Client: My target is an EthD family reductase from Exilibacterium tricleocarpae, and the site is a mostly helical surface with adjoining loops. The binder is an antibody Fv.

Target sequence: MVRITTLYQNTEGAHFDFDYYVDTHLELIRQRMEGAGLVGMEVIKGMSNPDGSPAEHLCIFHIYFTTLEAGLRGIEQHGEEFAADIVNYTNIEPQVQIGAVVHRYTAS

Starting Fv: VH: DVQLQESGPSLVKPSQTLSLTCSVTGDSLSSRNWSWIRKFPGNRLEYMGFVRGDGEAYYNPSLKSRISITRDTSKNQYYLDLNSVTTEDTATYYCANRGLNYWGQGTLVTVSA VL: DIVLTQSPATLSVTPGNSVSLSCRASQSIVSHLHWYQQKSHESPRLLIKYASILESGIPSRFSGSGSGTDFTLSINSVETEDFGMYFCQQNYNYIATFGGGTKLEIK

Backbone model:
Amino acid sequence: MVRITTLYQNTEGAHFDFDYYVDTHLELIRQRMEGAGLVGMEVIKGMSNPDGSPAEHLCIFHIYFTTLEAGLRGIEQHGEEFAADIVNYTNIEPQVQIGAVVHRYTAS
Amino acid sequence: DVQLQESGPSLVKPSQTLSLTCSVTGDSLSSRNWSWIRKFPGNRLEYMGFVRGDGEAYYNPSLKSRISITRDTSKNQYYLDLNSVTTEDTATYYCANRGLNYWGQGTLVTVSA
Amino acid sequence: DIVLTQSPATLSVTPGNSVSLSCRASQSIVSHLHWYQQKSHESPRLLIKYASILESGIPSRFSGSGSGTDFTLSINSVETEDFGMYFCQQNYNYIATFGGGTKLEIK
């Protein structure tokens, strides 16, 4: 299982529209990726660092695929469409990292 | 459930400022971005601009010198001010969220001498 | 600015028949084209987002297709409640624009 992580850094003047992101942008992603190896998605709103200072990122997005190939195909096929939507929810240029899920524990 | 309702005058004289209020219920104003749209008598729709929950506003360039969109989070209301109106500003004015899937009922504003 | 041109301006149809409405963009907007219905004395209602995604609660007789510059809204077996105005809208740019509309009326 592969996780693709998108990071939206909390820089001066940064803004992020969570309602558009969750209600509209994620629906676009889900509709395009459903049945193409999509396992799940998570949207994380930055709260703070442990010392109470502002969080490093306003938003962190995780999307999970069954295989690396499925994730890369999704990016190739739909990446332009997803990137074009960024102007509608943020002024932040995202950073992207691909990782392998080497362990997962779910309580309850 | 988000609900929006426009209020303000139905008649404005040329050269005056058109001022409208949108009252929002069912959600906090600070959690979303909020738009103004108008529909002219010929069924033409124009997106006027939006304001973020933090108060930063963005305007259609065709209106930029005349338009102001502001908000009051304590009243859960946001506002449209359109300066120096002419008869060509006669339209039905709508408030809506940024995603344009929640709309107010619309209010007709006539600009007439 | 991105201009959206809708055609035809008016479309007359007998209930039960199928129709297609066209929207053309002055430049590529990828799939950032959305469709709205507006009946007399009502607010616009979102039907289709991102060219082809049906909004929750909208009947499945509505569908959308296209990408780039050419987009189509299709209504299979038009019902009497479907008559009214239809608008396309783009959000490829920071400030949205709308098409001029198509009036769907009873033949």

Consultant: Every structure and binding outcome here comes from prediction, with nothing measured. H: and L: mark the binder's heavy and light chains, each numbered sequentially, and unprefixed residues belong to the target. The starting Fv, our initial running best, has no reliable predicted pose.

Client: The first design has R to N at position H:52, S to Y at position L:31 and Y to Q at position L:50. Is that enhancing, neutral or detrimental?

Consultant: Detrimental, by prediction. These mutations sit in CDR-H2, CDR-L1 and CDR-L2. Neither this design nor the start docks convincingly, so contacts cannot explain the drop.

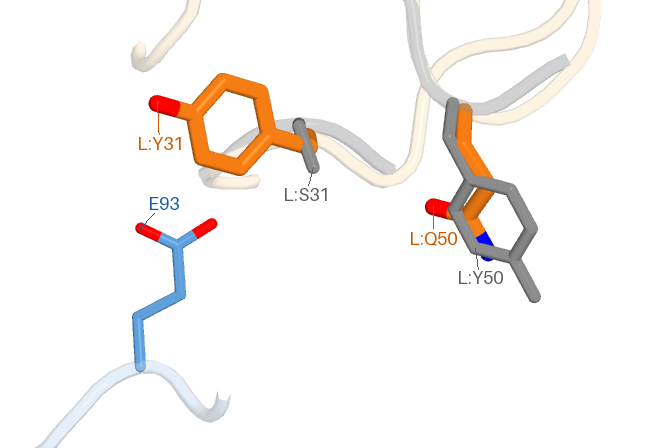
Y to Q at position L:50 and S to Y at position L:31 near E93, with the old binder laid onto the new pose, old side chains gray, new ones orange and target residues blue. Here and below, any dashes link polar atoms that lie close in one sampled model; some don't hold up in repeat predictions, and the text doesn't count them.

Client: What happens to predicted binding with H to L at position L:32?

Consultant: It likely goes up by a lot. The Fv now takes a well-defined pose, with this CDR-L1 leucine against A84 and D85. A compact nonpolar side chain may suit the helix surface around the alanine better than a polar ring does. This becomes the running best.

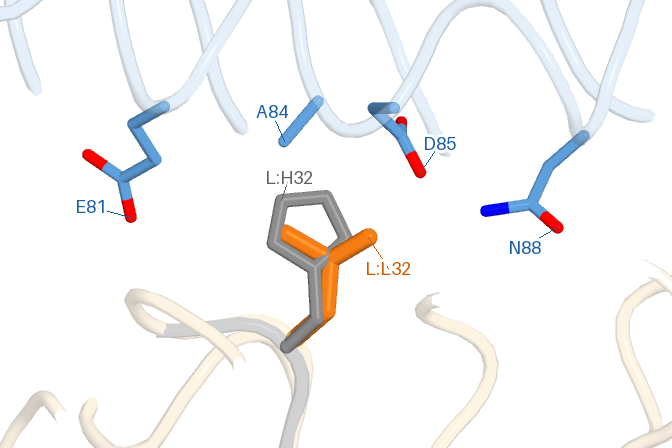
H to L at position L:32, beside E81, A84, D85 and N88.

Client: Take Y to D at position L:50 with S to H at position L:52. Is the prediction a stronger binder, a weaker binder or no change?

Consultant: A much weaker predicted binder, with no dependable pose. In CDR-L2, L:Y50 hydrogen-bonds to Y20 and D85, lies against T24, L28 and D85, and has a backbone hydrogen bond to R32. L:S52 also bonds to R32. Aspartate removes the ring and could repel D85, though either mutation may be responsible.

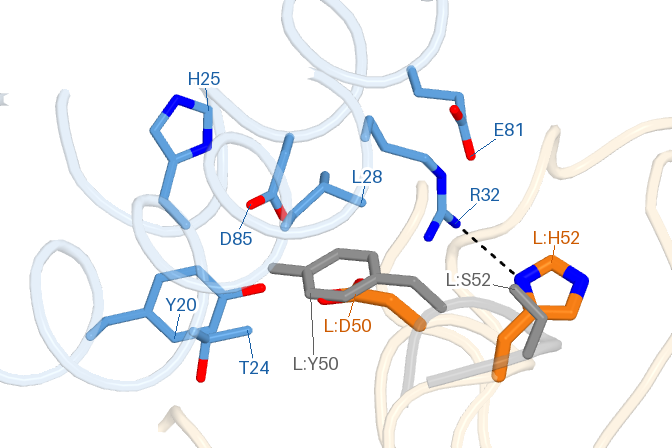
Y to D at position L:50 and S to H at position L:52, with Y20, T24, L28, R32 and D85.

Client: Is S to L at position L:52, with N to E at position L:91, likely to make the binder stickier?

Consultant: No, likely far less sticky, and its placement becomes uncertain. L:N91, in CDR-L3, hydrogen-bonds to Y20 and meets N88 through packing and a backbone hydrogen bond. Glutamate adds length and charge there, while leucine lacks the serine hydroxyl for bonding to R32. Both could contribute.

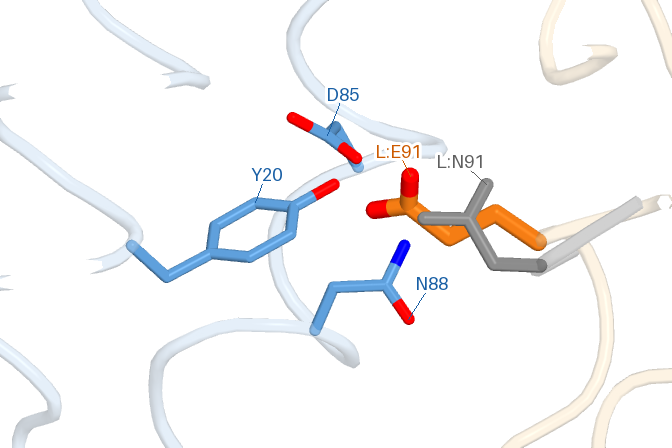
N to E at position L:91, laid onto the earlier pose near Y20, D85 and N88.

Client: Relative to the running best, would L to Y at position L:32 and I to A at position L:53 be expected to raise or lower binding?

Consultant: Lower it sharply, most likely, leaving no clear pose. Tyrosine may be too bulky where L:L32 meets A84 and D85, and alanine would shorten the reach of L:I53 from CDR-L2 to L28 and Q31. Their effects cannot be separated here.

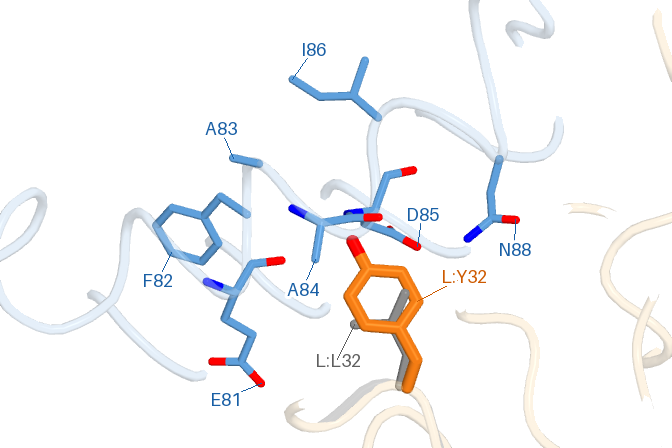
L to Y at position L:32, laid onto the earlier pose near E81, A84, D85 and N88.

Client: How would you classify N to Q at position L:91 alone?

Consultant: Strongly detrimental to predicted affinity. The model no longer settles on a pose. Glutamine keeps the amide and adds just a methylene, which suggests that the asparagine's fit against Y20 and N88 depends closely on length.

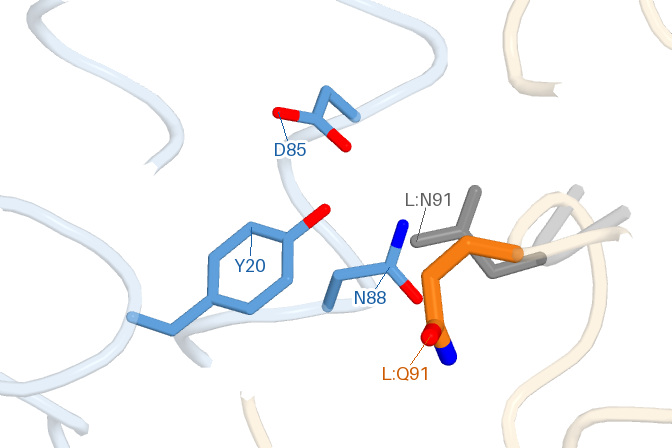
N to Q at position L:91, beside Y20, D85 and N88.

Client: What happens with N to H at position H:33 and N to A at position L:91?

Consultant: Predicted binding falls steeply, and the docking is unresolved. H:N33, in CDR-H1, touches D17 and hydrogen-bonds to it. Histidine changes that geometry, while alanine at L:91 has no polar side chain to offer Y20. Either change could account for the result.

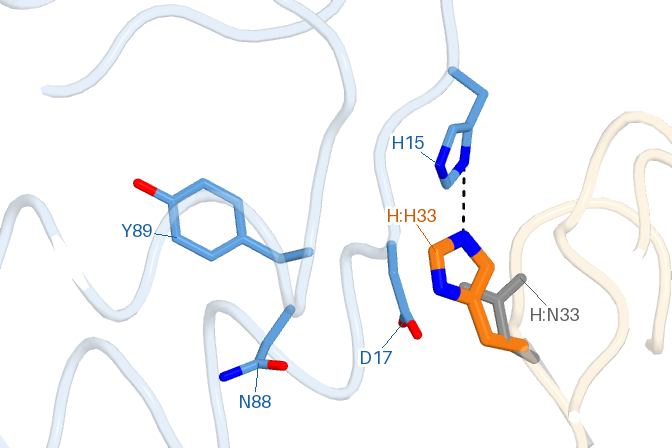
N to H at position H:33, among H15, D17, N88 and Y89.

Client: Where does N to T at position L:91 belong: stronger, weaker or no change?

Consultant: Weaker, as modelled. Threonine keeps the backbone hydrogen bond to N88 but loses the packing there and the bond to Y20. Its short, branched side chain seems easier to accommodate than glutamine, yet unable to do the asparagine's job. L:N91 stays.

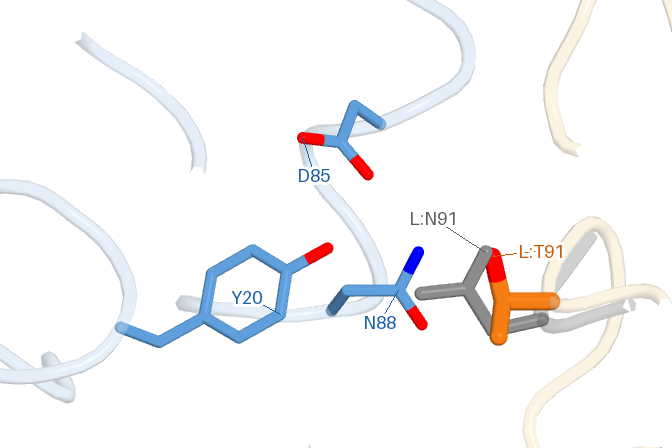
N to T at position L:91, with Y20, D85 and N88.

Client: Is V to S at position L:30 expected to make the binder stickier?

Consultant: No, likely about unchanged. This CDR-L1 valine rests against E80 and E81, whereas serine only grazes E81 and A84. That packing apparently contributes little. The running best keeps its valine.

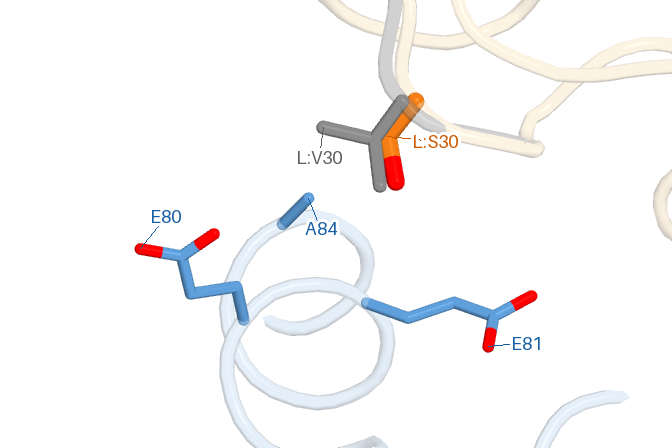
V to S at position L:30, near E80, E81 and A84.

Client: Would N to E at position H:97, Y to L at position L:50 and Y to I at position L:92 raise or lower predicted binding?

Consultant: Lower it greatly, most likely, with no trustworthy pose. H:N97 in CDR-H3 hydrogen-bonds to D19, which glutamate could repel. Leucine cannot reproduce the side-chain bonds from L:Y50 to Y20 and D85, and isoleucine replaces the L:Y92 ring that lies on A84. No single cause is isolated.

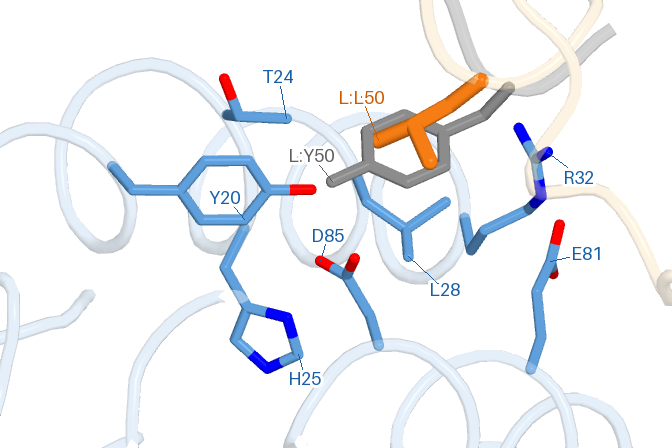
Y to L at position L:50, with Y20, T24, L28, R32 and D85.

Client: Is R to T at position H:52, with Y to K at position L:94, enhancing, neutral or detrimental?

Consultant: Enhancing, by prediction. Threonine packs against H15 as arginine does, and the CDR-L3 lysine takes over the tyrosine's contact with V87. Elsewhere, H:R32 loses a salt bridge with D23, and the H:N33 bond to D17 gives way to a backbone hydrogen bond. These contacts do not readily explain the gain. Both mutations enter the running best.

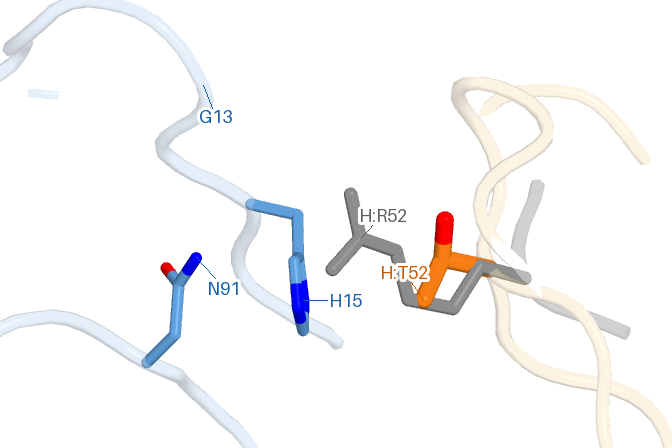
R to T at position H:52, near target G13, H15 and N91.

Client: What happens to modelled binding with Y to H at position L:50?

Consultant: It likely stays about where it is. Histidine retains the packing against T24 and L28, the hydrogen bond to D85 and the backbone bond to R32. The Y20 bond and D85 packing go, while L:K49 gains a hydrogen bond to the D23 backbone. A smaller polar ring seems adequate, but the running best keeps tyrosine.

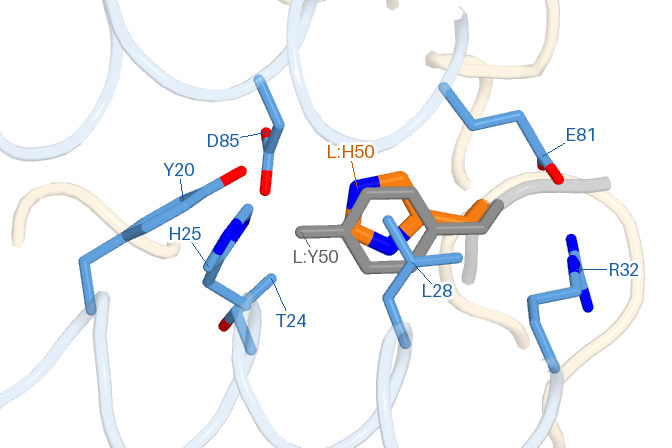
Y to H at position L:50, with Y20, T24, L28, R32 and D85.

Client: How would you sort N to A at position H:33, V to H at position L:30 and Y to R at position L:50?

Consultant: As a much weaker predicted binder, whose pose is uncertain. Alanine offers D17 less packing surface, histidine adds bulk by E80 and E81, and arginine replaces the ring on T24 and L28 with a flexible, charged chain. Any of these could matter.

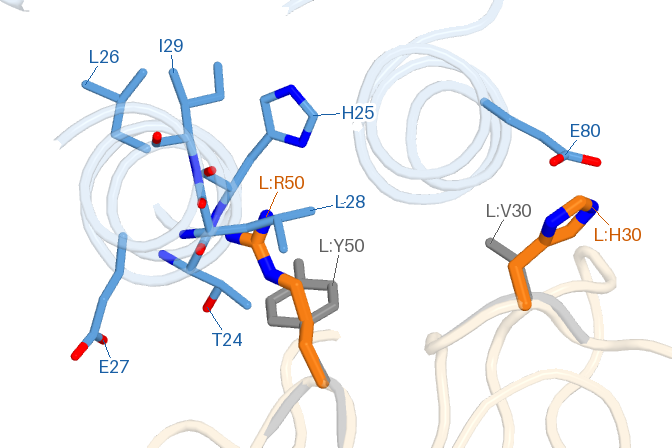
Y to R at position L:50 and V to H at position L:30, laid onto the earlier pose near T24, E27, L28 and E80.

Client: Is G to V at position H:99, with I to R at position L:53, likely to make it stickier?

Consultant: No, likely much less sticky, and no convincing pose emerges. H:G99 in CDR-H3 just brushes Y20, so valine might crowd that spot. L:I53 lies against E27, L28 and Q31, where arginine might sacrifice nonpolar fit despite the nearby acid.

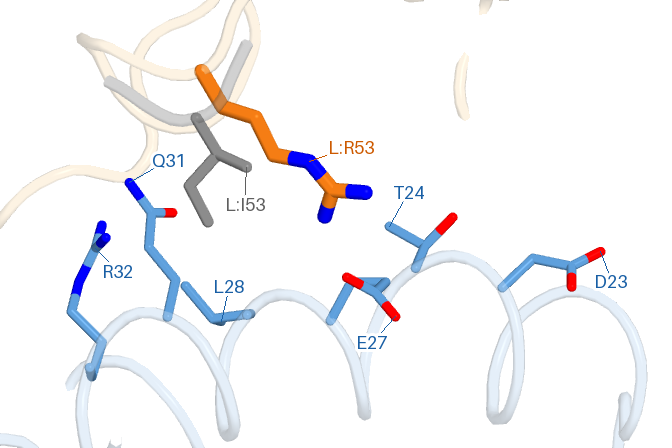
I to R at position L:53, near E27, L28, Q31 and R32.

Client: Would S to K at position H:31, with Y to R at position L:50, be expected to raise or lower binding?

Consultant: Lower it a great deal, most likely, without a settled pose. H:S31 in CDR-H1 only skims F16, D17, F18 and K45. Losing the L:Y50 ring and placing positive charge near R32 is a plausible cause, but lysine near K45 could also be unfavorable.

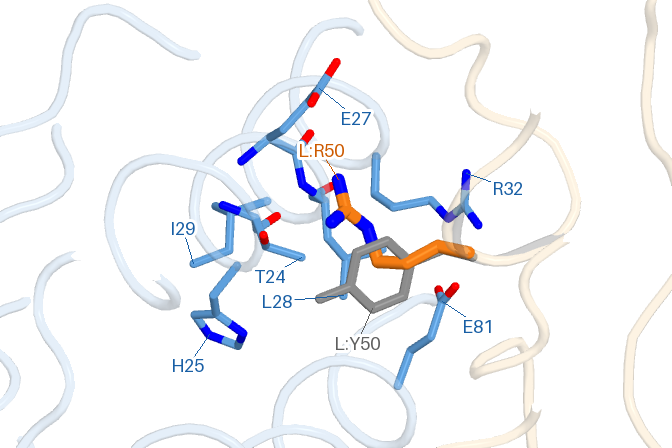
Y to R at position L:50, laid onto the earlier pose near T24, L28, R32 and E81.

Client: How would you classify N to Y at position H:33, T to I at position H:52 and S to D at position L:52?

Consultant: Enhancing for predicted affinity. H:Y33 keeps the packing and backbone bond with D17, adds packing against H15, N88 and Y89, and hydrogen-bonds to H15 and the backbones of Y89 and T90. Its long polar ring appears to bridge these two stretches of the target. H:I52 still rests on H15, L:D52 replaces a hydrogen bond to R32 with a salt bridge, and H:R98 gains packing against N88. The wider contact and the charge pairing may both help, though neither is isolated. All three mutations carry forward.

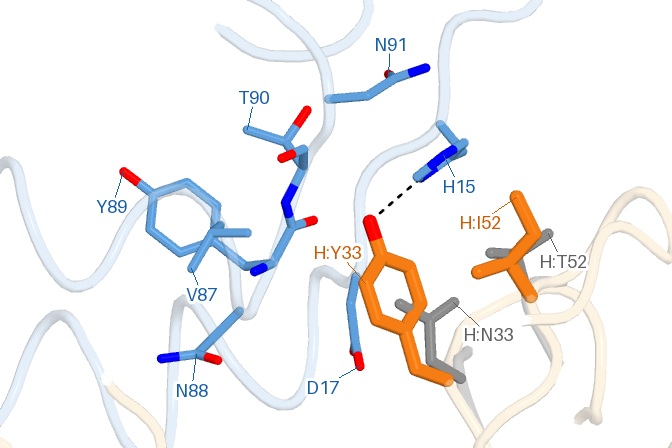
N to Y at position H:33 and T to I at position H:52, with H15, D17, N88, Y89 and T90.

Client: Which design is best overall?

Consultant: That last one, predicted to bind far better than the start, with a confidently modelled interface. It differs by carrying H:Y33, H:I52, L:L32, L:D52 and L:K94.

Its sequence: VH: DVQLQESGPSLVKPSQTLSLTCSVTGDSLSSRYWSWIRKFPGNRLEYMGFVIGDGEAYYNPSLKSRISITRDTSKNQYYLDLNSVTTEDTATYYCANRGLNYWGQGTLVTVSA VL: DIVLTQSPATLSVTPGNSVSLSCRASQSIVSLLHWYQQKSHESPRLLIKYADILESGIPSRFSGSGSGTDFTLSINSVETEDFGMYFCQQNYNKIATFGGGTKLEIK

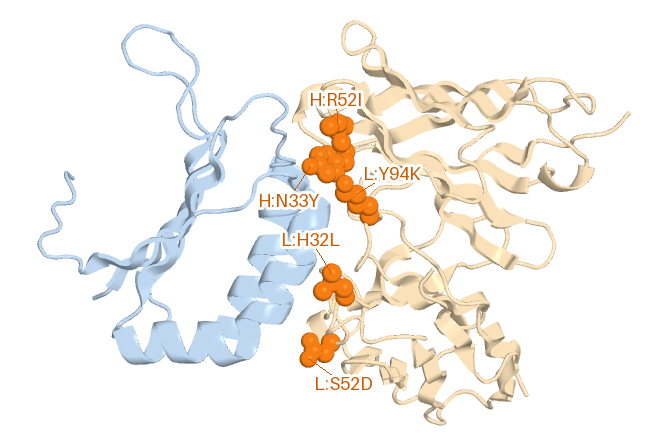
The whole final complex, with the target pale blue, the binder pale orange and side chains that differ from the start as orange spheres.

Client: So what does this target want from a binder?

Consultant: The predictions most clearly favor leucine at L:32, against A84 and D85, and asparagine at L:91, against Y20 and N88. At L:50 they favor a polar ring, tyrosine or histidine, that covers T24 and L28 while bonding to D85. L:30 tolerates valine or serine.

On the less direct evidence of combined mutations, they favor tyrosine at H:33 reaching H15 and Y89, aspartate at L:52 opposite R32, isoleucines at H:52 and L:53 against H15 and L28 respectively, and lysine at L:94 beside V87.

They argue against lengthening or shortening L:N91, and against histidine at L:32. Tyrosine at L:32, nonaromatic residues at L:50 and added bulk at H:99 also look risky, although those appear only alongside other mutations.